# Supplementary Note: Sequence Changes in a Nanobody Modelled against a Roadblock/LC7 Domain-Containing Protein

The target was a Roadblock/LC7 domain-containing protein from *Jannaschia seohaensis*.

Target sequence: MTHDALRNFRHKIAGCEIALLMDLSTGTVLAWDSDLKWPQEELDALCGLAARLLSAAPGNGPEMGMMRAMLATETGCQVFQRGTPQGDEVFGCILAPEAAIDDVFEAAAWVFDDLLPGDRAALA

Starting nanobody sequence, the first parent: EVQLQASGGGLVQAGGSLRLSCAASGRTDSIYVMAWFRQAPGKEREFVTAITRSGGVISYTDSVKGRFTISRDNAKNTVYLEMNSLKPEDTAVYYCATAVVYYDYSDNEYYDAYYWGQGTQVTVSS

The two are predicted to dock like this:
């Protein structure tokens, strides 16, 4: 289950306030997990931010956009990672200030490994 | 909210040195990457250098490598830019900022500014 993969991510990465899976082609949050209630407006804003950051071409960056982005603010660290290059499935999370971020990208990749394409296609 | 205040600019002769400071206030323990950018008259802002909270990854734009050094004092929530062997082309308004870190699919890193402090003018005379 997609929710189980997100919950497992939050158990691996201490201080993760929310983990979510997004489809940037539709601007839709597909699933999310948190101990806190999150209004739809805030979820939509995270999806919009992910789209802006991952479509950026800073400096002479590639035309195809970015694979991952990290934005640290006073309230936490926002991390976004595509499942595949140029893919529209994106993992996102917000890490509290005390969280260890060294393993976040590796753990995010495990979220996508838990989502087998054949299983998702069979359920559609 | 994070407030960023850059200081230490001034007028200096070519070959001289300056030390810029960027004091951060507010909830600064969540800032993982701090950066210096500069904007010369009539030009776009450009990345100069960045430092992580742990003092680890340091990147410098090519034109300042070997001359500028970024450092961080977490006890004071302050980032420094030590500028040596200054050249007239270093003349610019220098800004400190929180940064967005981007990674392409080959793990090359790119930086952009997200929150800006007020800039400090550095003028290098020939």
């Amino acid at each position: 289950m997609t929710h189980d993969a997100l919950r497992n991510f939050r158990h691996k990465i201490a201080g993760c306030e929310i983990a979510l899976l997004m489809d940037l082609s539709t601007g839709t949050v597909l699933a999310w997990d948190s101990d806190l209630k999150w209004p739809q407006e805030e979820l939509d804003a995270l999806c919009g931010l992910a789209a802006r950051l991952l479509s950026a071409a800073p400096g002479n960056g590639p035309e195809m956009g970015m694979m991952r982005a990290m934005l640290a603010t006073e309230t936490g660290c926002q991390v976004f990672q595509r499942g595949t290059p140029q893919g529209d499935e994106v993992f996102g999370c917000i890490l509290a200030p005390e969280a260890a971020i060294d393993d976040v990208f590796e753990a995010a990749a495990w979220v996508f490994d838990d989502l087998l394409p054949g299983d998702r296609a069979a359920l559609a | 909210e994070v407030q960023l205040q850059a200081s230490g600019g001034g007028l200096v002769q070519a070959g001289g040195s300056l030390r810029l400071s960027c004091a951060a206030s507010g909830r600064t323990d969540s800032i993982y990457v701090m950066a210096w950018f500069r904007q010369a008259p009539g030009k776009e802002r450009e990345f100069v250098t960045a430092i992580t909270r742990s003092g680890g990854v340091i990147s410098y734009t090519d034109s300042v490598k070997g001359r500028f050094t970024i450092s961080r004092d977490n006890a004071k929530n302050t980032v420094y830019l030590e500028m040596n062997s200054l050249k007239p082309e270093d003349t610019a308004v220098y800004y400190c900022a929180t940064a967005v870190v981007y990674y392409d699919y080959s793990d090359n890193e790119y930086y952009d500014a997200y929150y800006w402090g007020q800039g400090t003018q550095v003028t290098v005379s020939s």

Residues are numbered sequentially along each chain, not by an antibody scheme. All structures and binding effects described here were computed; none was measured in the laboratory.

## Trial 1: Y114L

Y114L replaced an aromatic residue in the binder's third loop (CDR3) with a branched aliphatic one. The change was predicted to be deleterious, and the parent was kept. In the parent, the binder's Tyr114 lay against target Leu71 and Thr73. The variant had no reliable modelled placement, so the contacts of Leu114 cannot be described. A plausible reason is that leucine lacks the broad aromatic face that tyrosine offered to this pair.

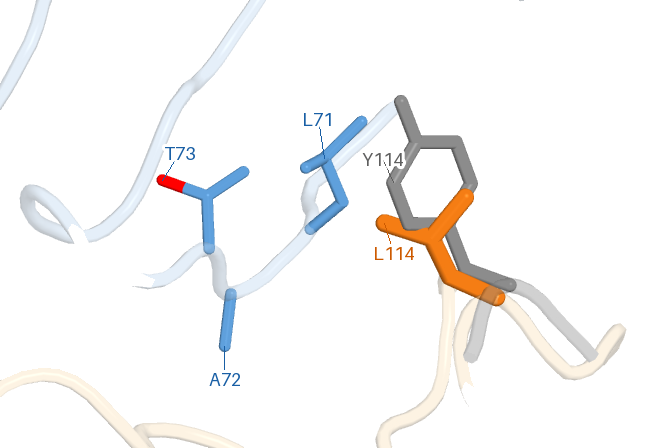
Close-up of Y114L, with the old side chain in gray, the new one in orange, and target residues Leu71, Ala72 and Thr73 in blue. Each close-up shows one of several predicted models, with close polar atoms joined by dashes; the discussion ignores those that don't recur across predictions.

## Trial 2: Y110L

Y110L made the same kind of substitution elsewhere in CDR3. It scored below the parent, which was retained. The binder's Tyr110 had rested on target Pro58, Gly61, Pro62 and Met66, a largely nonpolar patch. The model could not settle on a binding arrangement for the variant, leaving the new contacts unknown. Leucine is nonpolar too, so the loss may reflect the missing ring, the missing hydroxyl, or both.

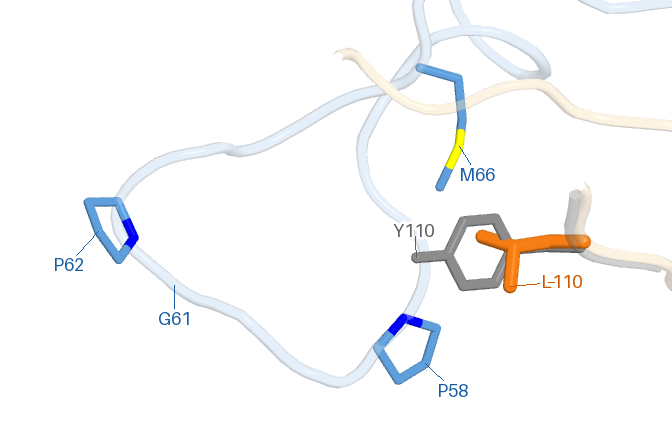
Close-up of Y110L with target residues Pro58, Gly61, Pro62 and Met66.

## Trial 3: S30T/Y32I/Y102D/D104F

This trial combined S30T and Y32I in the first loop (CDR1) with Y102D and D104F in CDR3. The combination was strongly disfavored by the calculation, and the parent stood. Ser30 had touched target Glu74 and Pro97. Tyr32 had packed against Ala72, Cys77 and Ile101, while its side chain hydrogen-bonded to the backbone of Pro97. Tyr102 had covered Leu53, Ala56, Pro58, Met66 and Ala69, and Asp104 had sat against Pro62 and Met66. No trustworthy pose emerged for the variant. Y102D probably contributed, since it put a negative charge where the target is nonpolar, but the four changes were not separated.

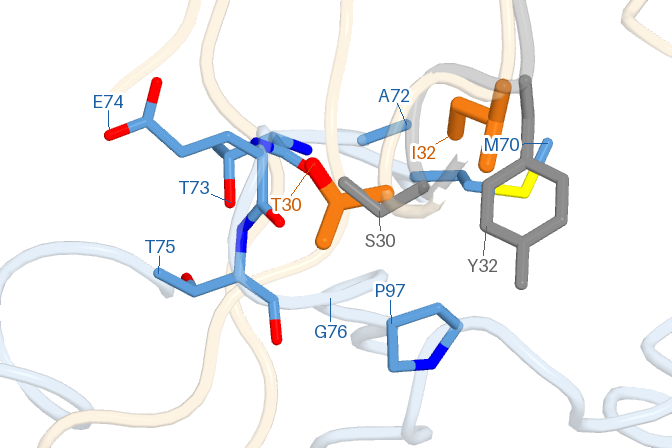
Close-up of Y32I and S30T, the variant laid onto the earlier design's pose, with target residues including Ala72, Glu74 and Pro97.

## Trial 4: G56D/Y105G/D107G/Y114L

G56D in the second loop (CDR2) was joined by Y105G, D107G and Y114L in CDR3. Together they were predicted to be severely damaging, so the parent did not change. Gly56 had made no steady contact with the target. Tyr105 had packed on target Met64, Met67 and Pro85, Asp107 had formed a salt bridge with Arg68, and Tyr114 had covered Leu71 and Thr73. The variant's position on the target was too uncertain to interpret. Glycine has no side chain with which to replace either the ring at 105 or the charge at 107, which likely accounts for part of the loss; Y114L had already scored below the parent alone.

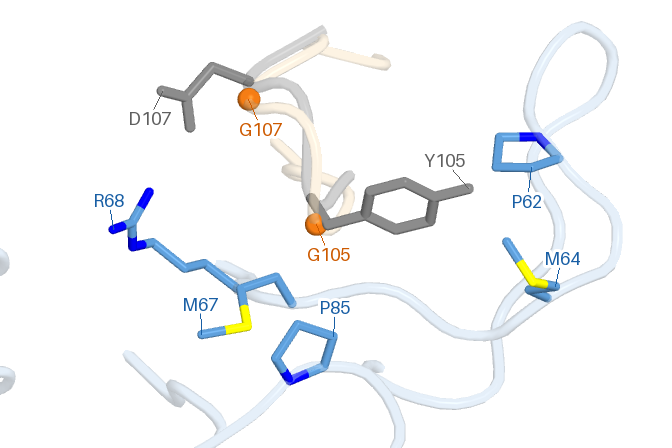
Close-up of Y105G and D107G with target residues Pro62, Met64, Met67, Arg68 and Pro85.

## Trial 5: Y32A/Y102N/Y103E/D104T

Here Y32A in CDR1 accompanied Y102N, Y103E and D104T in CDR3. The set was computed to be highly unfavorable, and the parent was kept. The binder's Tyr32, Tyr102 and Asp104 had the contacts described in Trial 3. Tyr103 had paired with target Met67 and Arg68 through backbone hydrogen bonds, while its side chain lay on Arg68 and Phe105. What replaced these contacts is unclear, because the variant was not placed with confidence. The simplest inference is that removing three aromatic side chains at once stripped away too much nonpolar surface, though no single change can be blamed.

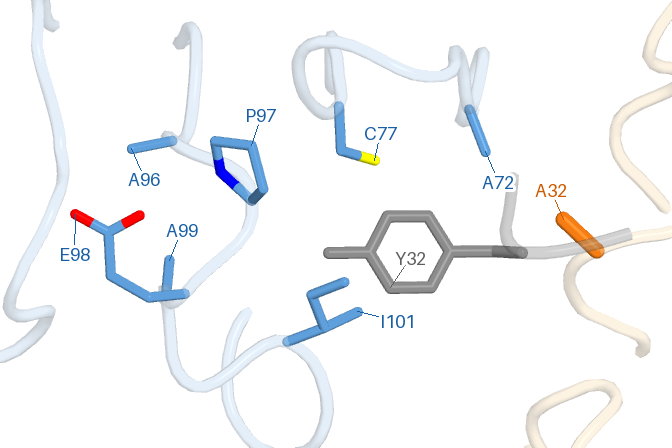
Close-up of Y32A with target residues including Ala72, Cys77, Pro97 and Ile101.

## Trial 6: R27Y/D29G/Y32R/Y102P

Three CDR1 changes, R27Y, D29G and Y32R, were tested with Y102P in CDR3. The calculation placed this variant far below the parent, which remained in use. Arg27 had packed on target Glu74, with its side chain hydrogen-bonded to that residue's backbone; Asp29 had only grazed Pro97. Tyr32 and Tyr102 had filled the nonpolar sites already described. Once more, the variant's contacts could not be assigned. Y32R may have been costly because it brought a positive charge to a mostly nonpolar site, but its share of the loss was not isolated.

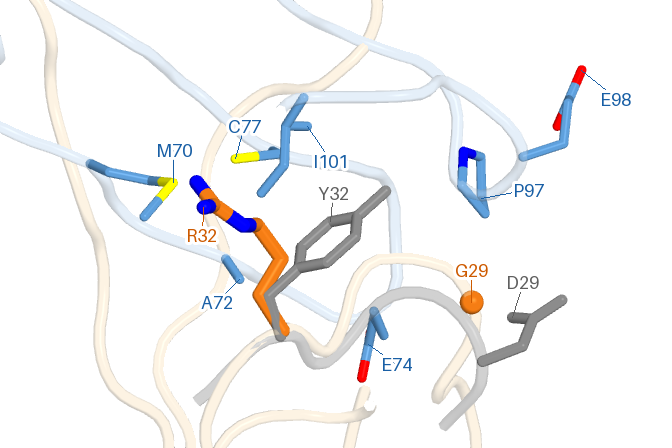
Close-up of Y32R and D29G, the variant laid onto the earlier design's pose, with target residues including Ala72, Glu74, Cys77 and Pro97.

## Trial 7: V100I/Y103W

V100I and Y103W enlarged two neighboring CDR3 side chains. The pair was predicted to be strongly beneficial and became the new parent. Residue 100 exchanged its contact with target Leu71 for one with Leu53. Trp103 kept the backbone hydrogen bonds to Met67 and Arg68 and the packing on Arg68 and Phe105, and also reached Ala69 and Met70. Elsewhere, Tyr32 gained Met70 but lost Ile101, Tyr115 gained a side-chain hydrogen bond to Glu74, and Ser30 lost Pro97. Tryptophan's larger aromatic surface offers a likely explanation, although the two changes were made together.

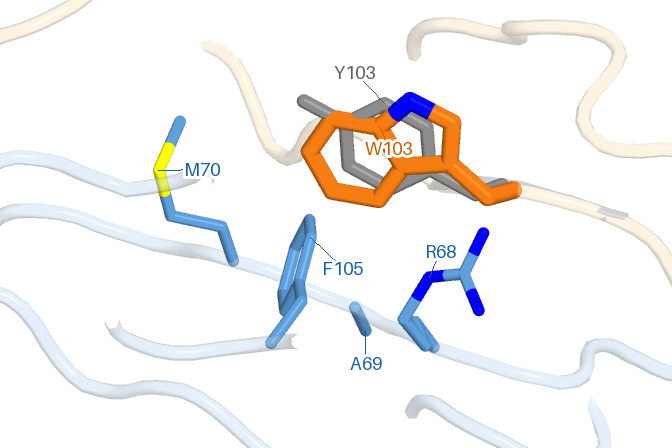
Close-up of Y103W with target residues Arg68, Ala69, Met70 and Phe105.

## Trial 8: V101F/Y102L/W103I/D107Q

Four CDR3 changes followed: V101F, Y102L, W103I and D107Q. They were predicted to be severely deleterious, and the parent from Trial 7 was retained. Phe101 preserved the backbone hydrogen bond to target Met70 and added Phe105 to its packing. Leu102, however, kept only Met66 and Ala69, losing Leu53, Ala56 and Pro58. Ile103 kept its backbone hydrogen bonds but no longer reached Ala69 or Met70. Gln107 made only slight contact with Arg68 in place of the salt bridge. New contacts from Tyr32 to Ile101 and from Arg53 to Pro97 did not offset the loss. Reduced side-chain coverage at 102 and 103 is a reasonable explanation, with the lost charge pair a possible addition.

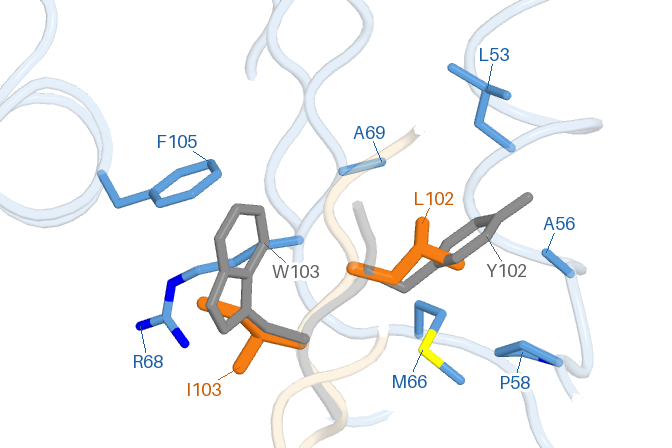
Close-up of W103I and Y102L with target residues including Leu53, Pro58, Met66, Arg68 and Phe105.

## Trial 9: I31T

I31T exchanged a nonpolar CDR1 side chain for a smaller, polar one. It was computed to be favorable and was carried into the parent. Ile31 had made only marginal contact with target Ala72, and Thr31 made no steady contact at all. Nearby, Ser30 lost its side-chain hydrogen bond to the backbone of Thr73. The listed contacts therefore do not explain the improvement.

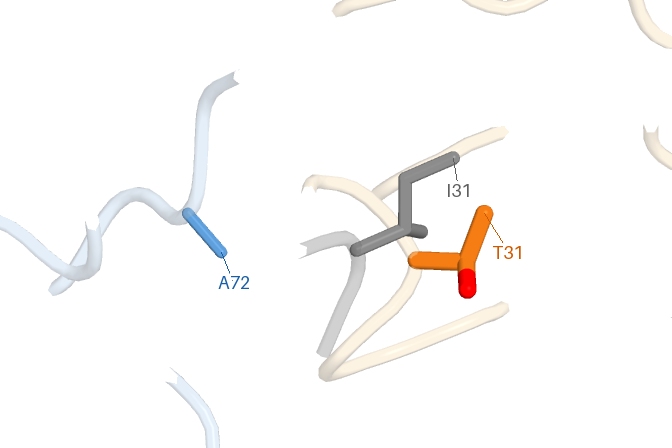
Close-up of I31T with target residue Ala72.

## Trial 10: R27T/Y110H

R27T in CDR1 was paired with Y110H in CDR3. The pair was predicted to be essentially neutral, and the parent was left unchanged. Thr27 still packed on target Glu74. His110 held on to Met66 but gave up Pro58, Gly61 and Pro62. Tyr102 lost Ala56, and Asp104 lost Pro62 and Met66, while Tyr105 gained a side-chain hydrogen bond to Arg82. That new polar contact may have balanced some of the lost packing.

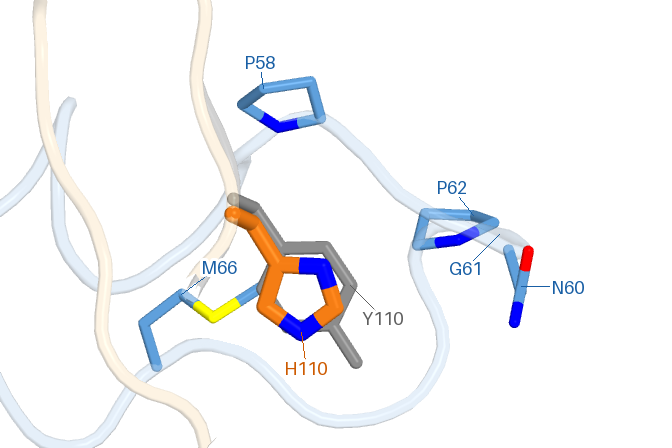
Close-up of Y110H with target residues Pro58, Asn60, Gly61, Pro62 and Met66.

## Trial 11: Y102I/D104S/D107I/Y115H

This variant carried Y102I, D104S, D107I and Y115H, all in CDR3. It was disfavored by a wide margin, and the parent was kept. Tyr102 had covered target Leu53, Ala56, Pro58, Met66 and Ala69; Asp104 had touched Pro62 and Met66; Asp107 had held its salt bridge with Arg68; and Tyr115 had lain at the edge of contact with Glu74. The variant yielded no dependable interface to compare. Isoleucine cannot pair with the charge of Arg68, so D107I is a plausible contributor, but the trial did not isolate it.

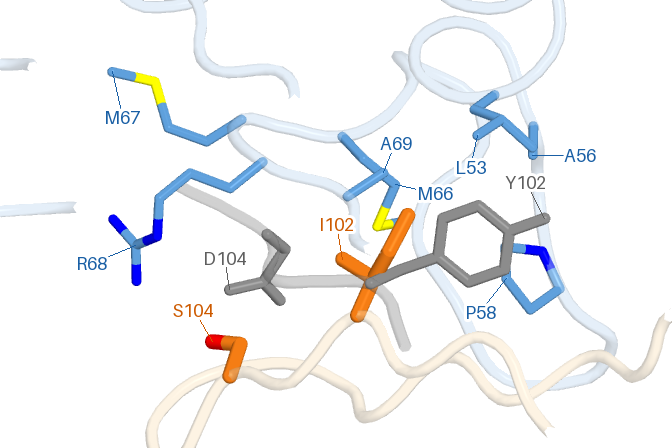
Close-up of Y102I and D104S, the variant laid onto the earlier design's pose, with target residues including Leu53, Pro58, Met66 and Arg68.

## Trial 12: D29E/Y32I/I100L/Y105R

D29E and Y32I in CDR1 were combined with I100L and Y105R in CDR3. The result was predicted to be very damaging, and the parent stayed in place. Glu29 packed on target Glu74, bringing two acidic residues together. Ile32 touched Ala72, Cys77 and Pro97 but lost Met70 and the side-chain hydrogen bond to the backbone of Ala99. Leu100 kept Leu53 and added Leu71. Arg105 packed on Met64, Met67 and Pro85, but lost Gly65, Met66, Gln86 and the side-chain hydrogen bond to the backbone of Met64. The loss of two tyrosines, which combine a ring with a polar hydroxyl, probably mattered most.

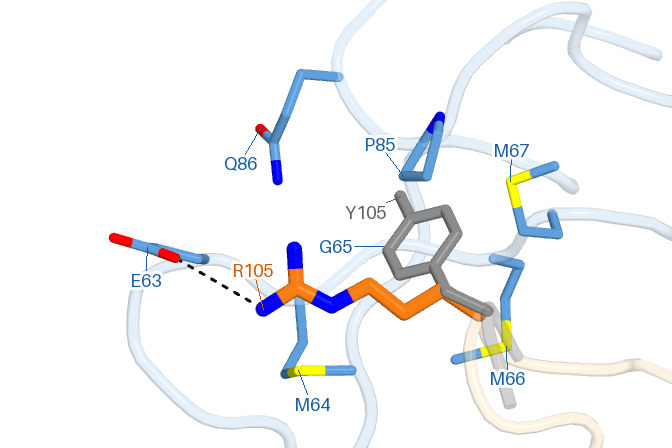
Close-up of Y105R with target residues including Met64, Met66, Met67, Pro85 and Gln86.

## Trial 13: R53W/G56S/I100V/W103Y

R53W and G56S altered CDR2, while I100V and W103Y restored the starting residues at two CDR3 positions. This combination scored far below the parent, which was retained. Trp53 packed on target Pro97, where Arg53 had made only slight contact with Glu98. Residue 56 had no steady contact before or after. Val100 moved from Leu53 to Leu71, and Tyr103 kept its backbone hydrogen bonds but lost Ala69 and Met70. Val33 gained Met70. Less aromatic surface at 103 is a likely cause, in line with the opposite pair of changes in Trial 7.

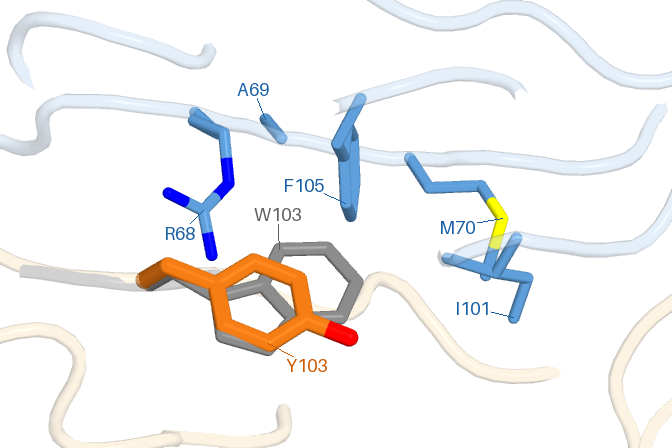
Close-up of W103Y with target residues Arg68, Ala69, Met70, Ile101 and Phe105.

## Trial 14: E109P

E109P replaced a charged CDR3 residue with proline. The change was predicted to be tolerated, with no meaningful gain, and the parent was not replaced. Neither Glu109 nor Pro109 made steady contact with the target, which fits the neutral result. Small shifts appeared elsewhere: a hydrogen bond from the backbone of Glu1 to target Glu74, packing of Ile100 on Leu71, and a side-chain hydrogen bond from Tyr105 to Arg82.

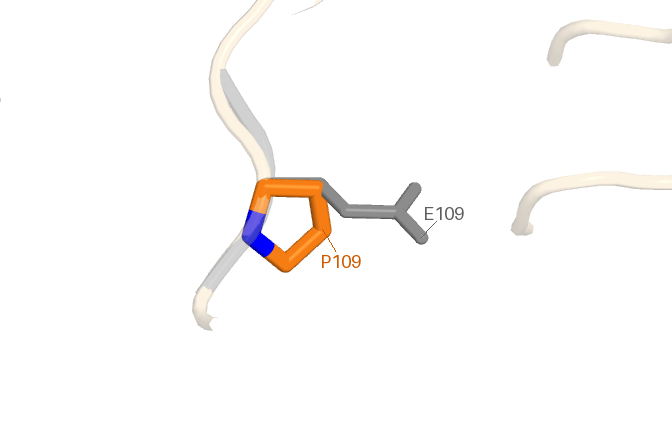
Close-up of E109P, with no target residue close enough to be drawn.

## Trial 15: Y110F

Y110F removed only the hydroxyl from the binder's Tyr110. It was computed to be unfavorable, and the parent remained as before. Phe110 kept target Met66 but lost Pro58, Gly61 and Pro62. Asp104 also lost Pro62, and Tyr105 lost its side-chain hydrogen bond to the backbone of Met64, while Ile100 gained Leu71. Since the ring was preserved, the result suggests that a polar group is useful at position 110.

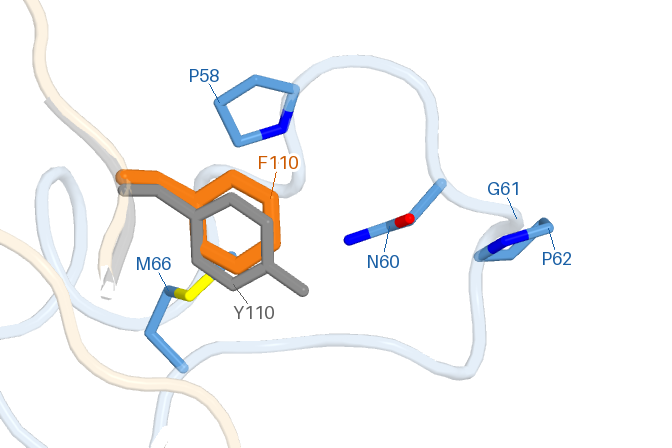
Close-up of Y110F with target residues Pro58, Asn60, Gly61, Pro62 and Met66.

## Trial 16: R27T/R53W/I58L/Y110H

R27T and Y110H returned, now with R53W and I58L in CDR2. The combination was predicted to be advantageous and replaced the parent. Thr27 packed on target Glu74, and Trp53 gained packing on Pro97. Residue 58 made no steady contact in either form. His110 kept Pro58 and Met66 but lost Gly61 and Pro62, and Asp104 lost Pro62. Glu1 gained a backbone hydrogen bond to Glu74, Ile100 gained Leu71, and Tyr105 gained a side-chain hydrogen bond to Arg82. Because R27T/Y110H had been neutral in Trial 10, the benefit probably depended on the CDR2 pair. Trp53's aromatic contact with Pro97 is the more visible candidate, though I58L was not tested separately.

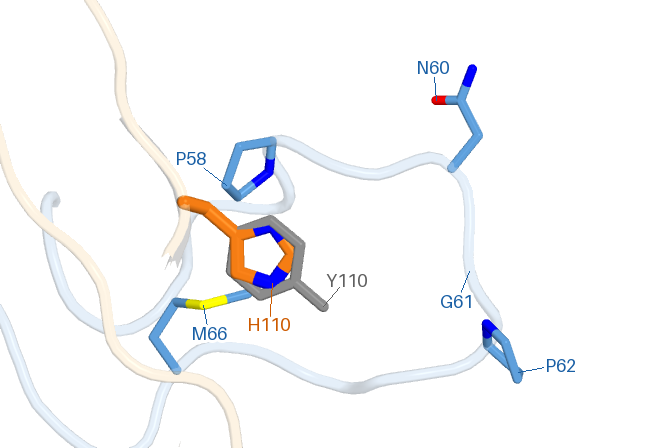
Close-up of Y110H with target residues Pro58, Asn60, Gly61, Pro62 and Met66.

## Final design

The design from Trial 16 was the overall best, and it was predicted to be far better than the starting nanobody. It carried R27T, I31T, R53W, I58L, V100I, Y103W and Y110H.

Final nanobody sequence: EVQLQASGGGLVQAGGSLRLSCAASGTTDSTYVMAWFRQAPGKEREFVTAITWSGGVLSYTDSVKGRFTISRDNAKNTVYLEMNSLKPEDTAVYYCATAIVYWDYSDNEHYDAYYWGQGTQVTVSS

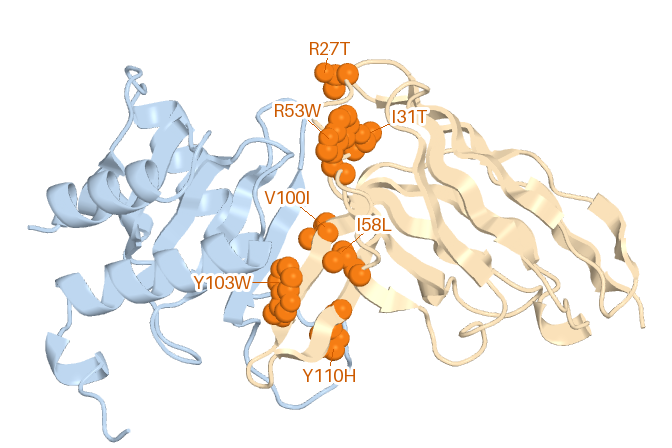
The whole final complex, with the target in pale blue, the binder in pale orange, and the side chains that differ from the start as orange spheres.

## What this target wants from a binder

The predictions favored a CDR3 that pairs with the target strand through its backbone and covers the surrounding nonpolar surface with large side chains. Position 103 was central: tryptophan was favored over tyrosine there, although each comparison included a change at position 100. Tyrosine was the best-supported choice at 102, over target Leu53, Ala56, Pro58, Met66 and Ala69; every variant that replaced it scored far lower, but always alongside other changes. Tyrosine was likewise retained at 32 and 105, where it combined packing with side-chain hydrogen bonds.

At 114, tyrosine was favored over leucine in a direct test. At 110, tyrosine was favored over both leucine and phenylalanine, while histidine was tolerated in combination, so an aromatic ring with a polar group appears suitable. An acid at 107 is advisable for pairing with target Arg68, though its removal was never tested alone. Tryptophan at 53 is a promising way to cover target Pro97, with the same reservation.

Position 31 favored threonine over isoleucine for reasons the contacts did not reveal, and position 109 tolerated proline. Overall, the predictions advise against placing charges in the nonpolar sites beneath 32 and 102, trimming the large aromatic residues of CDR3, or giving up the acid opposite Arg68.